# Refining a minibinder against a Streptomyces peptidase

Target, a peptidase from Streptomyces: MTYYAIAPGHQVNVRRGPSTDSELVKVLPQGSSVPIRCQSRGETVSGPCGTTDIWDCIAPGQYVSDAYVKTGSSDFVAARCSG

Starting binder: QEVPEFRKQPFKNGRVEIEAYYSDDGYYDVFVDYYDENDRFGYWLLVVKKDGETSAEVIRLAEKPPGLTEEDVEEMERLAREALEELIRRRAAR

Predicted structure:
Amino acid sequence: MTYYAIAPGHQVNVRRGPSTDSELVKVLPQGSSVPIRCQSRGETVSGPCGTTDIWDCIAPGQYVSDAYVKTGSSDFVAARCSG
Amino acid sequence: QEVPEFRKQPFKNGRVEIEAYYSDDGYYDVFVDYYDENDRFGYWLLVVKKDGETSAEVIRLAEKPPGLTEEDVEEMERLAREALEELIRRRAAR
């Protein structure tokens, strides 16, 4: 299982879906890493790792914007969620 | 439908929330999230085990904050392993 660091010095919101309008689940503290189970497109977010509409599913019903995740790529690095 | 096992309990001056899942890719995942006395998310870790393997991997998903000792984190790991074993038994029983 590959784990990716959240951009140094940043917290990141975990959302119920791939948008900032989705319910806030929790806020990951600075220095967190996350697994990426699958990825989907959603709301475009600008963050420390770029501007992107990619969202990372880290657990069932838990999404973070890829704009805060150091994947080393501006593209998908994992399978798309649910087709 | 995979329904997560969820529990929360007092821990230090705050609490931990423990969630255990069995994923479609054949893994058990157990998250232990620590919230301090001000209800702030302060730390978390993951115990992951592939179905059919004998050992689980512990991954600390954040830097340990000043309010937690190494012994505290080891206790979080123990709680995660208990939840993992319980989920394995429940799935084996159906």
């Amino acid at each position: 299982m590959t784990y990716y660091a959240i951009a140094p010095g940043h917290q990141v919101n975990v959302r119920r879906g791939p948008s900032t309008d989705s319910e806030l689940v929790k806020v990951l503290p600075q220095g967190s890493s996350v697994p990426i189970r699958c990825q989907s497109r959603g709301e475009t977010v600008s963050g420390p790792c770029g501007t992107t509409d990619i969202w990372d599913c880290i657990a069932p019903g838990q999404y973070v914007s890829d704009a805060y995740v150091k994947t080393g790529s501006s593209d998908f690095v994992a399978a798309r969620c649910s087709g | 439908q995979e329904v997560p096992e969820f529990r929360k309990q007092p821990f230090k001056n705050g609490r931990v929330e423990i969630e255990a899942y069995y994923s479609d890719d054949g893994y058990y995942d157990v998250f232990v999230d620590y919230y301090d006395e001000n209800d702030r998310f302060g730390y978390w870790l993951l115990v992951v085990k592939k179905d059919g393997e004998t050992s689980a991997e512990v991954i600390r998903l954040a830097e340990k904050p000043p309010g937690l000792t190494e012994e505290d984190v080891e206790e979080m790991e123990r709680l995660a392993r208990e939840a993992l074993e319980e989920l394995i038994r429940r799935r084996a029983a159906r």

All structures and binding effects here are predictions from evaluating modelled interfaces, not measurements.

## Step 1: D29->E

Binder strand residue D29 forms a salt bridge with target R37. Would D29->E tighten or loosen the predicted grip?

Prediction: Neither, likely. E29 only grazes target M1 and R37, and binder Y21 loses target A59. The contacts do not explain why these losses are tolerated. The starting design remains the current lead.

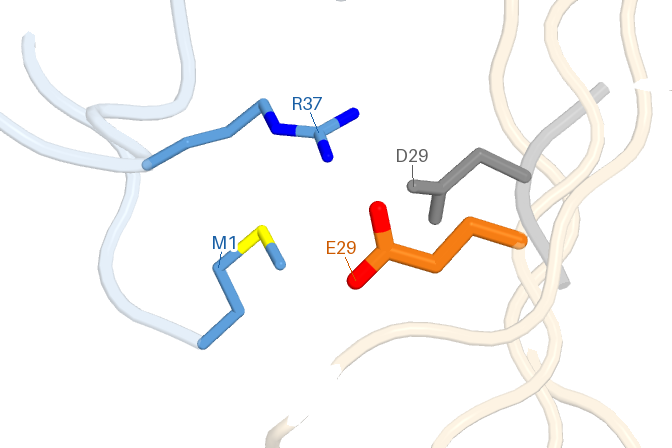
D29->E near target M1 and R37, with the old side chain gray, the new one orange and target residues blue. Only one of the repeated predictions is pictured each time, with dashes for its possible hydrogen bonds; the description keeps to bonds found in a majority of the models.

## Step 2: L61->Y

Binder loop residue L61 packs against target Y3 and shares a backbone hydrogen bond with target S33. Is L61->Y predicted to bind better, worse or the same?

Prediction: Worse. No reliable binding mode emerges. Tyrosine's rigid ring may fit poorly where the backbones meet.

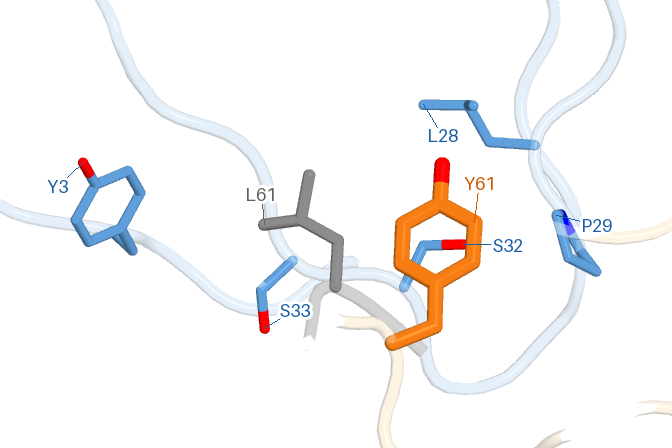
L61->Y with target Y3, L28, P29, S32 and S33.

## Step 3: W44->V and A62->T

Binder strand residue W44 lies against target K26, L28, V34 and I58 and hydrogen-bonds to S32. Binder loop residue A62 brushes target G31 and S32. Is W44->V with A62->T a predicted improvement?

Prediction: No, a setback. The variant's placement is uncertain. Valine lacks tryptophan's broad surface and side-chain hydrogen-bond donor, a plausible cause, though either mutation could be responsible.

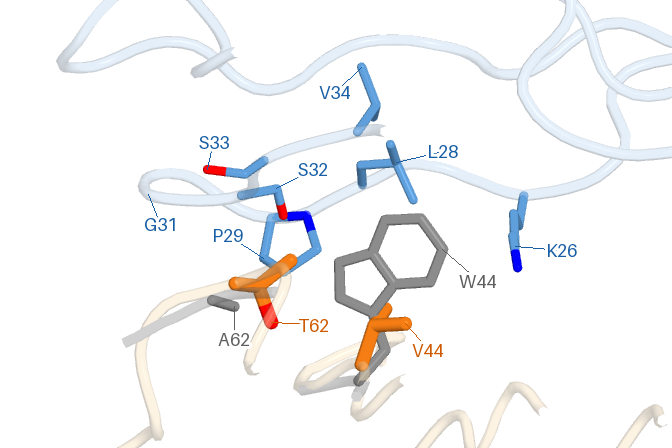
W44->V and A62->T, overlaid on the lead's pose, near target K26, L28 and G31 to V34.

## Step 4: L61->F

Binder L61 touches target Y3 and bonds to the S33 backbone. Does L61->F strengthen, weaken or preserve predicted binding?

Prediction: It weakens it, and the complex cannot be modelled with confidence. Phenylalanine fares like tyrosine, suggesting that the ring is the obstacle, rather than the hydroxyl.

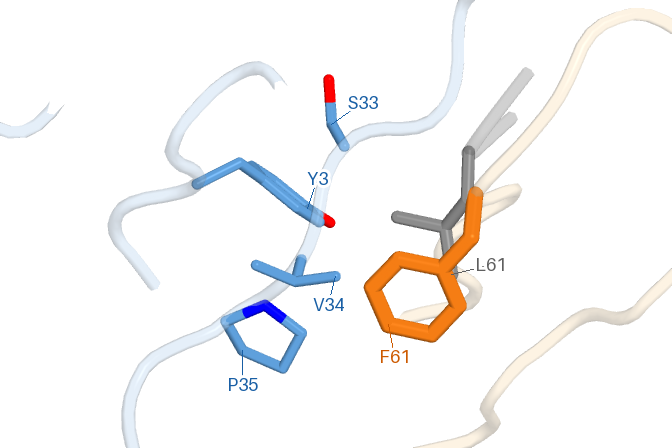
L61->F with target Y3, S33, V34 and P35.

## Step 5: E19->A and L61->V

Binder strand residue E19 just reaches target Q62, while binder L61 meets target Y3 and S33. Would E19->A with L61->V tighten or loosen the modelled grip?

Prediction: Loosen it. No dependable pose appears. Both side chains shrink and may lose their reach, but their effects cannot be separated here.

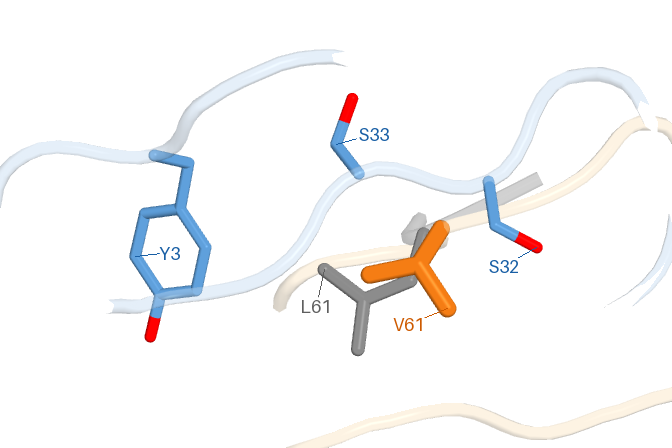
L61->V with target Y3, S32 and S33.

## Step 6: D29->Y and L61->F

Binder D29 pairs with target R37, and binder L61 with target Y3 and S33. Should D29->Y with L61->F bind better, worse or the same?

Prediction: Worse, with the binding geometry unresolved. L61->F is unfavorable alone, so this says little about tyrosine at 29.

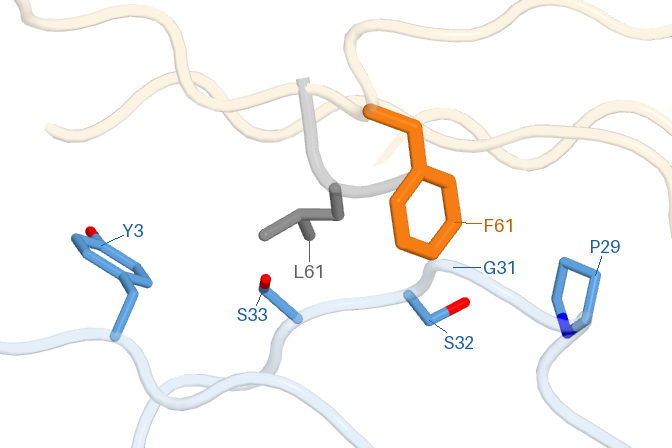
L61->F, overlaid on the lead's pose, near target Y3, P29, G31, S32 and S33.

## Step 7: G42->I and E63->Y

Binder strand residue G42 skims target P29, and binder loop residue E63 skims target G31. Is G42->I with E63->Y expected to improve on the current lead?

Prediction: No, it falls behind. Without a trustworthy pose, the contacts offer no explanation, and neither mutation can be singled out.

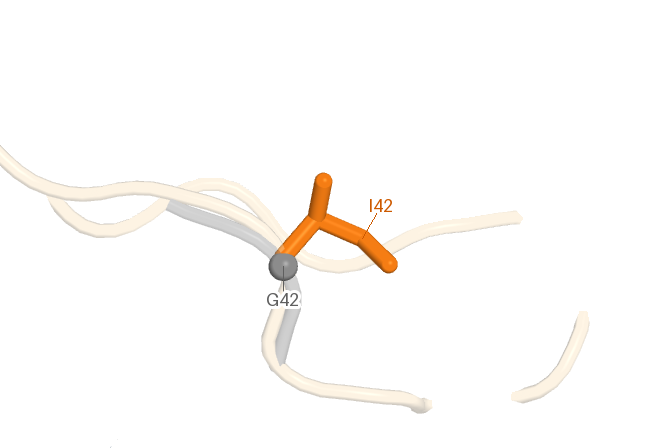
G42->I, overlaid on the lead's pose, with no target residue close enough to draw.

## Step 8: I59->K

Binder strand residue I59 rests against target Y3. What is the best estimate: does I59->K strengthen, weaken or preserve binding?

Prediction: It strengthens it greatly, by this estimate. K59 still packs against target Y3, and binder W44 gains packing with target P29 and S32. Lysine can lay its carbon chain along an aromatic ring while its charge stays near the ring face or in water, which may explain the gain. This variant becomes the current lead.

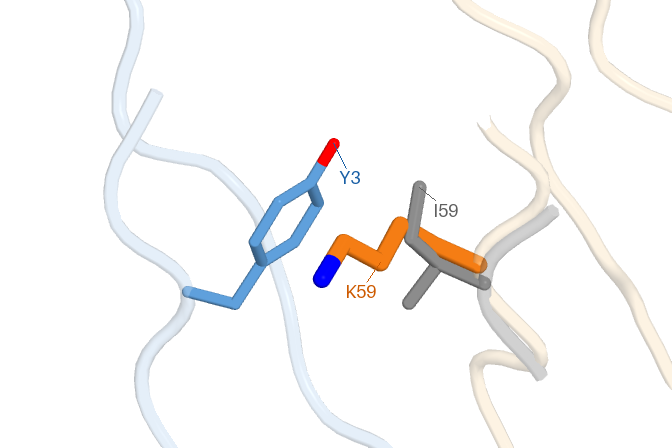
I59->K with target Y3.

## Step 9: D33->E and A62->R

Binder strand residue D33 forms a salt bridge with target K26, and binder A62 lightly touches target P29, G31 and S32. Would D33->E with A62->R tighten or loosen the predicted grip?

Prediction: Loosen it sharply. No convincing complex emerges. Arginine may crowd the target loop, or glutamate may shift the charge pair.

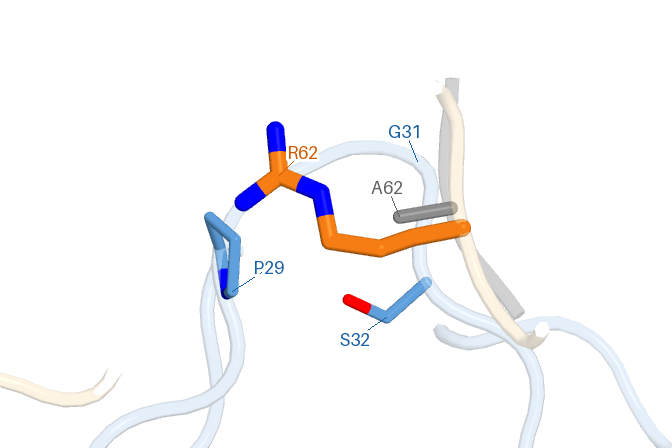
A62->R with target P29, G31 and S32.

## Step 10: W44->E

Binder W44 now packs against target L28, P29, S32 and V34, and hydrogen-bonds to S32. Is W44->E predicted to be better, worse or the same?

Prediction: Much worse, and its position on the target is uncertain. A charged carboxylate probably cannot replace a broad ring on this largely nonpolar patch. Valine, tried in step 3, also lacks that surface.

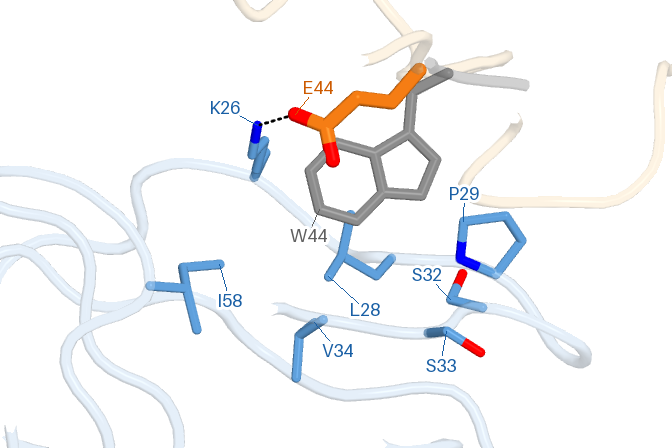
W44->E with target K26, L28, P29, S32, S33, V34 and I58.

## Step 11: F31->W

Binder strand residue F31 sits against target A59. Is F31->W a predicted improvement on the current lead?

Prediction: Yes, an improvement. W31 keeps target A59 and adds P35, while binder Y27 gains target M1 and binder L61 packs against target S33. Binder E19 loses a hydrogen bond to target Q62, and binder Y21 and W44 lose target A59 and P29, respectively. The larger ring probably covers enough nonpolar surface to compensate. W31 joins K59 in the current lead.

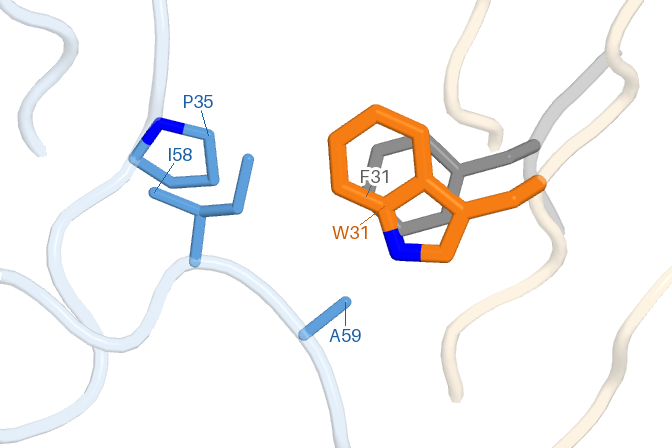
F31->W with target P35, I58 and A59.

## Step 12: F41->L and E63->P

Binder loop residue F41 covers target K26, L28 and P29, and binder E63 now packs against target G31. Do F41->L and E63->P together strengthen, weaken or preserve computed binding?

Prediction: They strengthen it. Both new residues keep those partners, and binder W44 regains its packing and hydrogen bond with target S32. Leucine may fit more easily, or proline may steady its loop, but neither is tested alone. Both carry forward.

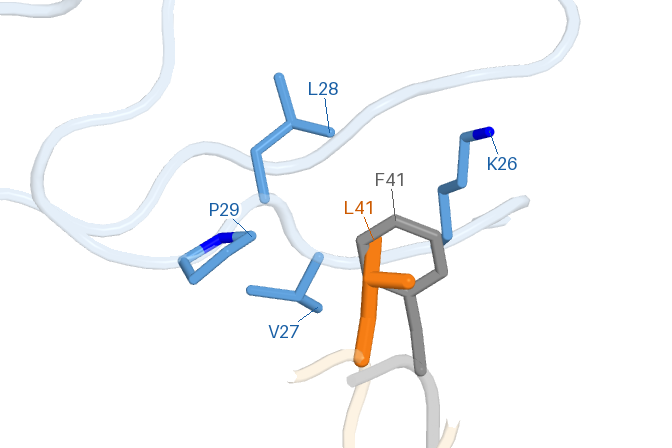
F41->L with target K26, V27, L28 and P29.

## Step 13: L61->V

Binder L61 packs against target Y3 and S33 and keeps its backbone bond to S33. Would L61->V alone tighten or loosen the modelled grip?

Prediction: Loosen it considerably, although V61 retains those contacts. Binder W44 trades target K26 and I58 for P29 and S33, and binder W31 picks up target I58. Since both rings and this shorter side chain fare poorly, leucine's particular shape may help seat the interface.

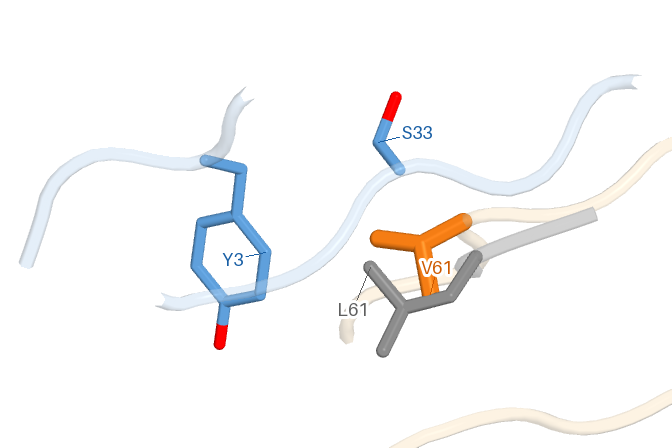
L61->V with target Y3 and S33.

## Step 14: L46->V and A62->G

Binder strand residue L46 leans on target Y3, and binder A62 grazes target P29, G31 and S32. Is L46->V with A62->G expected to bind better, worse or the same?

Prediction: Far worse. V46 scarcely reaches target Y3, G62 no longer touches target P29, and binder W44 loses target K26 and I58. Thinner packing or a more flexible loop could be responsible.

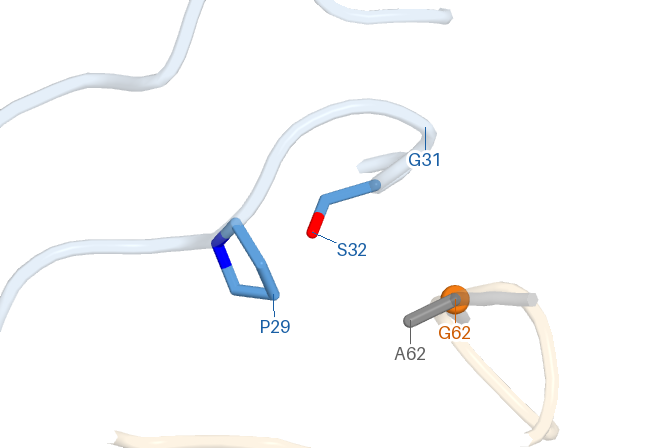
A62->G with target P29, G31 and S32.

## Step 15: L41->K and L61->M

Binder L41 contacts target K26, L28 and P29, while binder L61 holds target Y3 and S33. Is L41->K with L61->M a predicted improvement?

Prediction: No, a large setback. K41 packs only against target P29 and brings its positive charge close to target K26. M61 keeps leucine's contacts and adds target V34, while binder W44 again loses target K26 and I58. New contacts elsewhere, including a hydrogen bond from binder E19 to target Q62, do not compensate. Charge repulsion is a likely contributor, though methionine may also cost something.

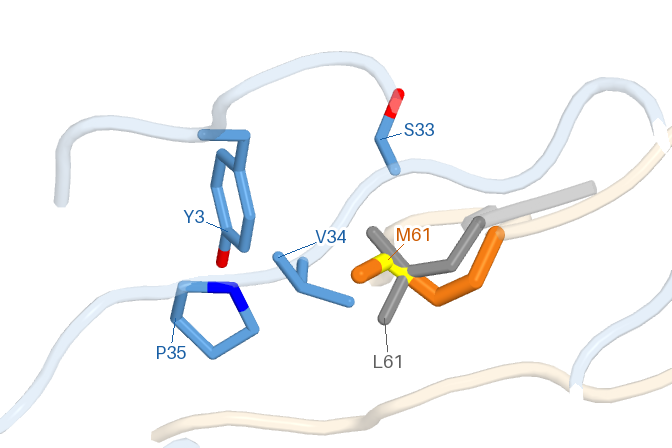
L61->M with target Y3, S33, V34 and P35.

## Step 16: D33->E

Binder D33 makes a salt bridge with target K26. Does D33->E alone strengthen, weaken or preserve predicted binding?

Prediction: It weakens it. E33 keeps the bridge and also packs against target K26, while binder W44 loses that lysine. The contacts do not clearly explain the decline, though aspartate's shorter reach may position the charges better.

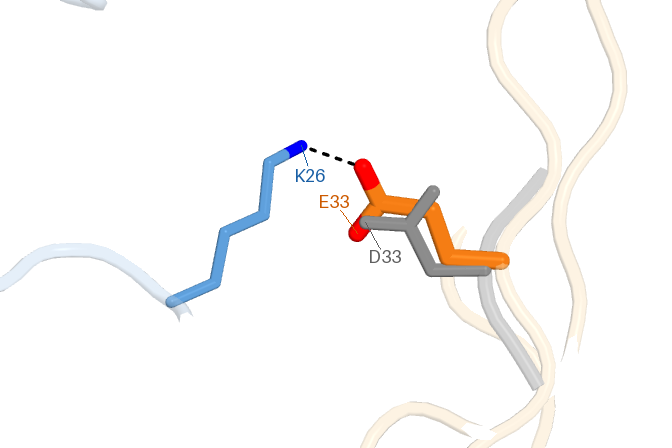
D33->E with target K26.

## Step 17: D29->Y

Binder D29 still pairs with target R37. Would D29->Y alone tighten or loosen the predicted grip?

Prediction: Loosen it greatly, leaving no credible pose. Glutamate lost the salt bridge without an evident penalty in step 1, so tyrosine's bulk or lack of negative charge may matter more than the bridge itself.

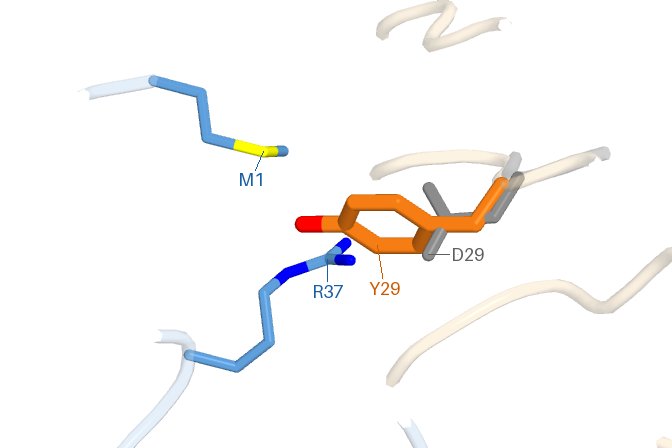
D29->Y, overlaid on the lead's pose, near target M1 and R37.

## Step 18: Y21->W and G42->L

Binder strand residue Y21 now packs only against target P60, and binder G42 brushes target P29. Is Y21->W with G42->L predicted to bind better, worse or the same?

Prediction: Better. W21 spans target R37, A59 and P60, while L42 still only grazes target P29. Binder P4 gains target P60, binder W31 gains target K26, and binder E19 hydrogen-bonds to target Q62. In exchange, binder D25 loses a salt bridge with target R37, and binder L41 and W44 lose target L28 and K26, respectively. Tryptophan's wider coverage is a plausible reason, but the gain belongs to the pair. Both carry forward.

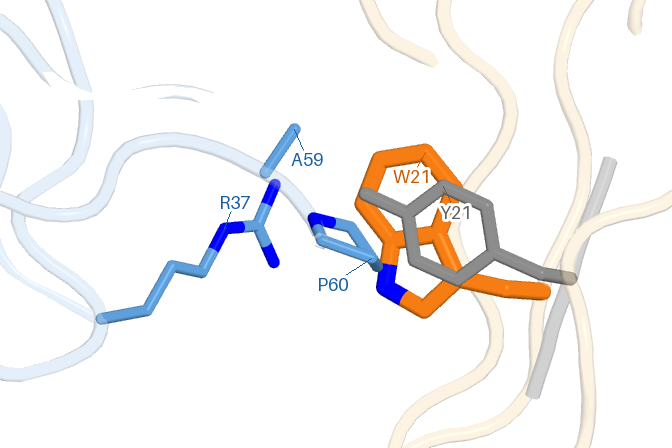
Y21->W with target R37, A59 and P60.

## The final design

The best design combines Y21->W, F31->W, F41->L, G42->L, I59->K and E63->P. It has a confidently modelled interface and is predicted to bind far better than the starting binder.

Final binder: QEVPEFRKQPFKNGRVEIEAWYSDDGYYDVWVDYYDENDRLLYWLLVVKKDGETSAEVKRLAPKPPGLTEEDVEEMERLAREALEELIRRRAAR

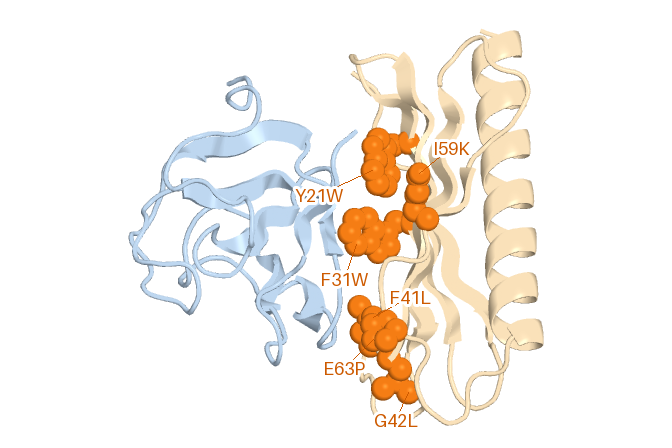
The final complex, with the target pale blue, the binder pale orange and side chains that differ from the start as orange spheres.

## What does this target want from a binder?

The predictions favor broad aromatic side chains across the target's strands and neighboring loops. Binder W44 covers target L28, P29 and S32 to V34, with a hydrogen bond to S32. Binder W31 covers target K26, L28, P35, I58 and A59, and binder W21 extends the interface over target R37, A59 and P60.

Beside target Y3, they favor lysine at binder 59 and leucine at 61, whose backbone bonds to target S33. Acidic residues suit the target's positive charges: aspartate at binder 33 for K26, and aspartate or glutamate at 29 near R37. Binder L41, L42, L46, A62 and P63 complete the preferred set, though their mutations were tested only in pairs.

The predictions argue against rings or valine at binder 61, glutamate at 33 or 44, and tyrosine at 29. More tentatively, they discourage shrinking binder 44 or 46, changing A62, or placing a positive charge at 41 beside target K26.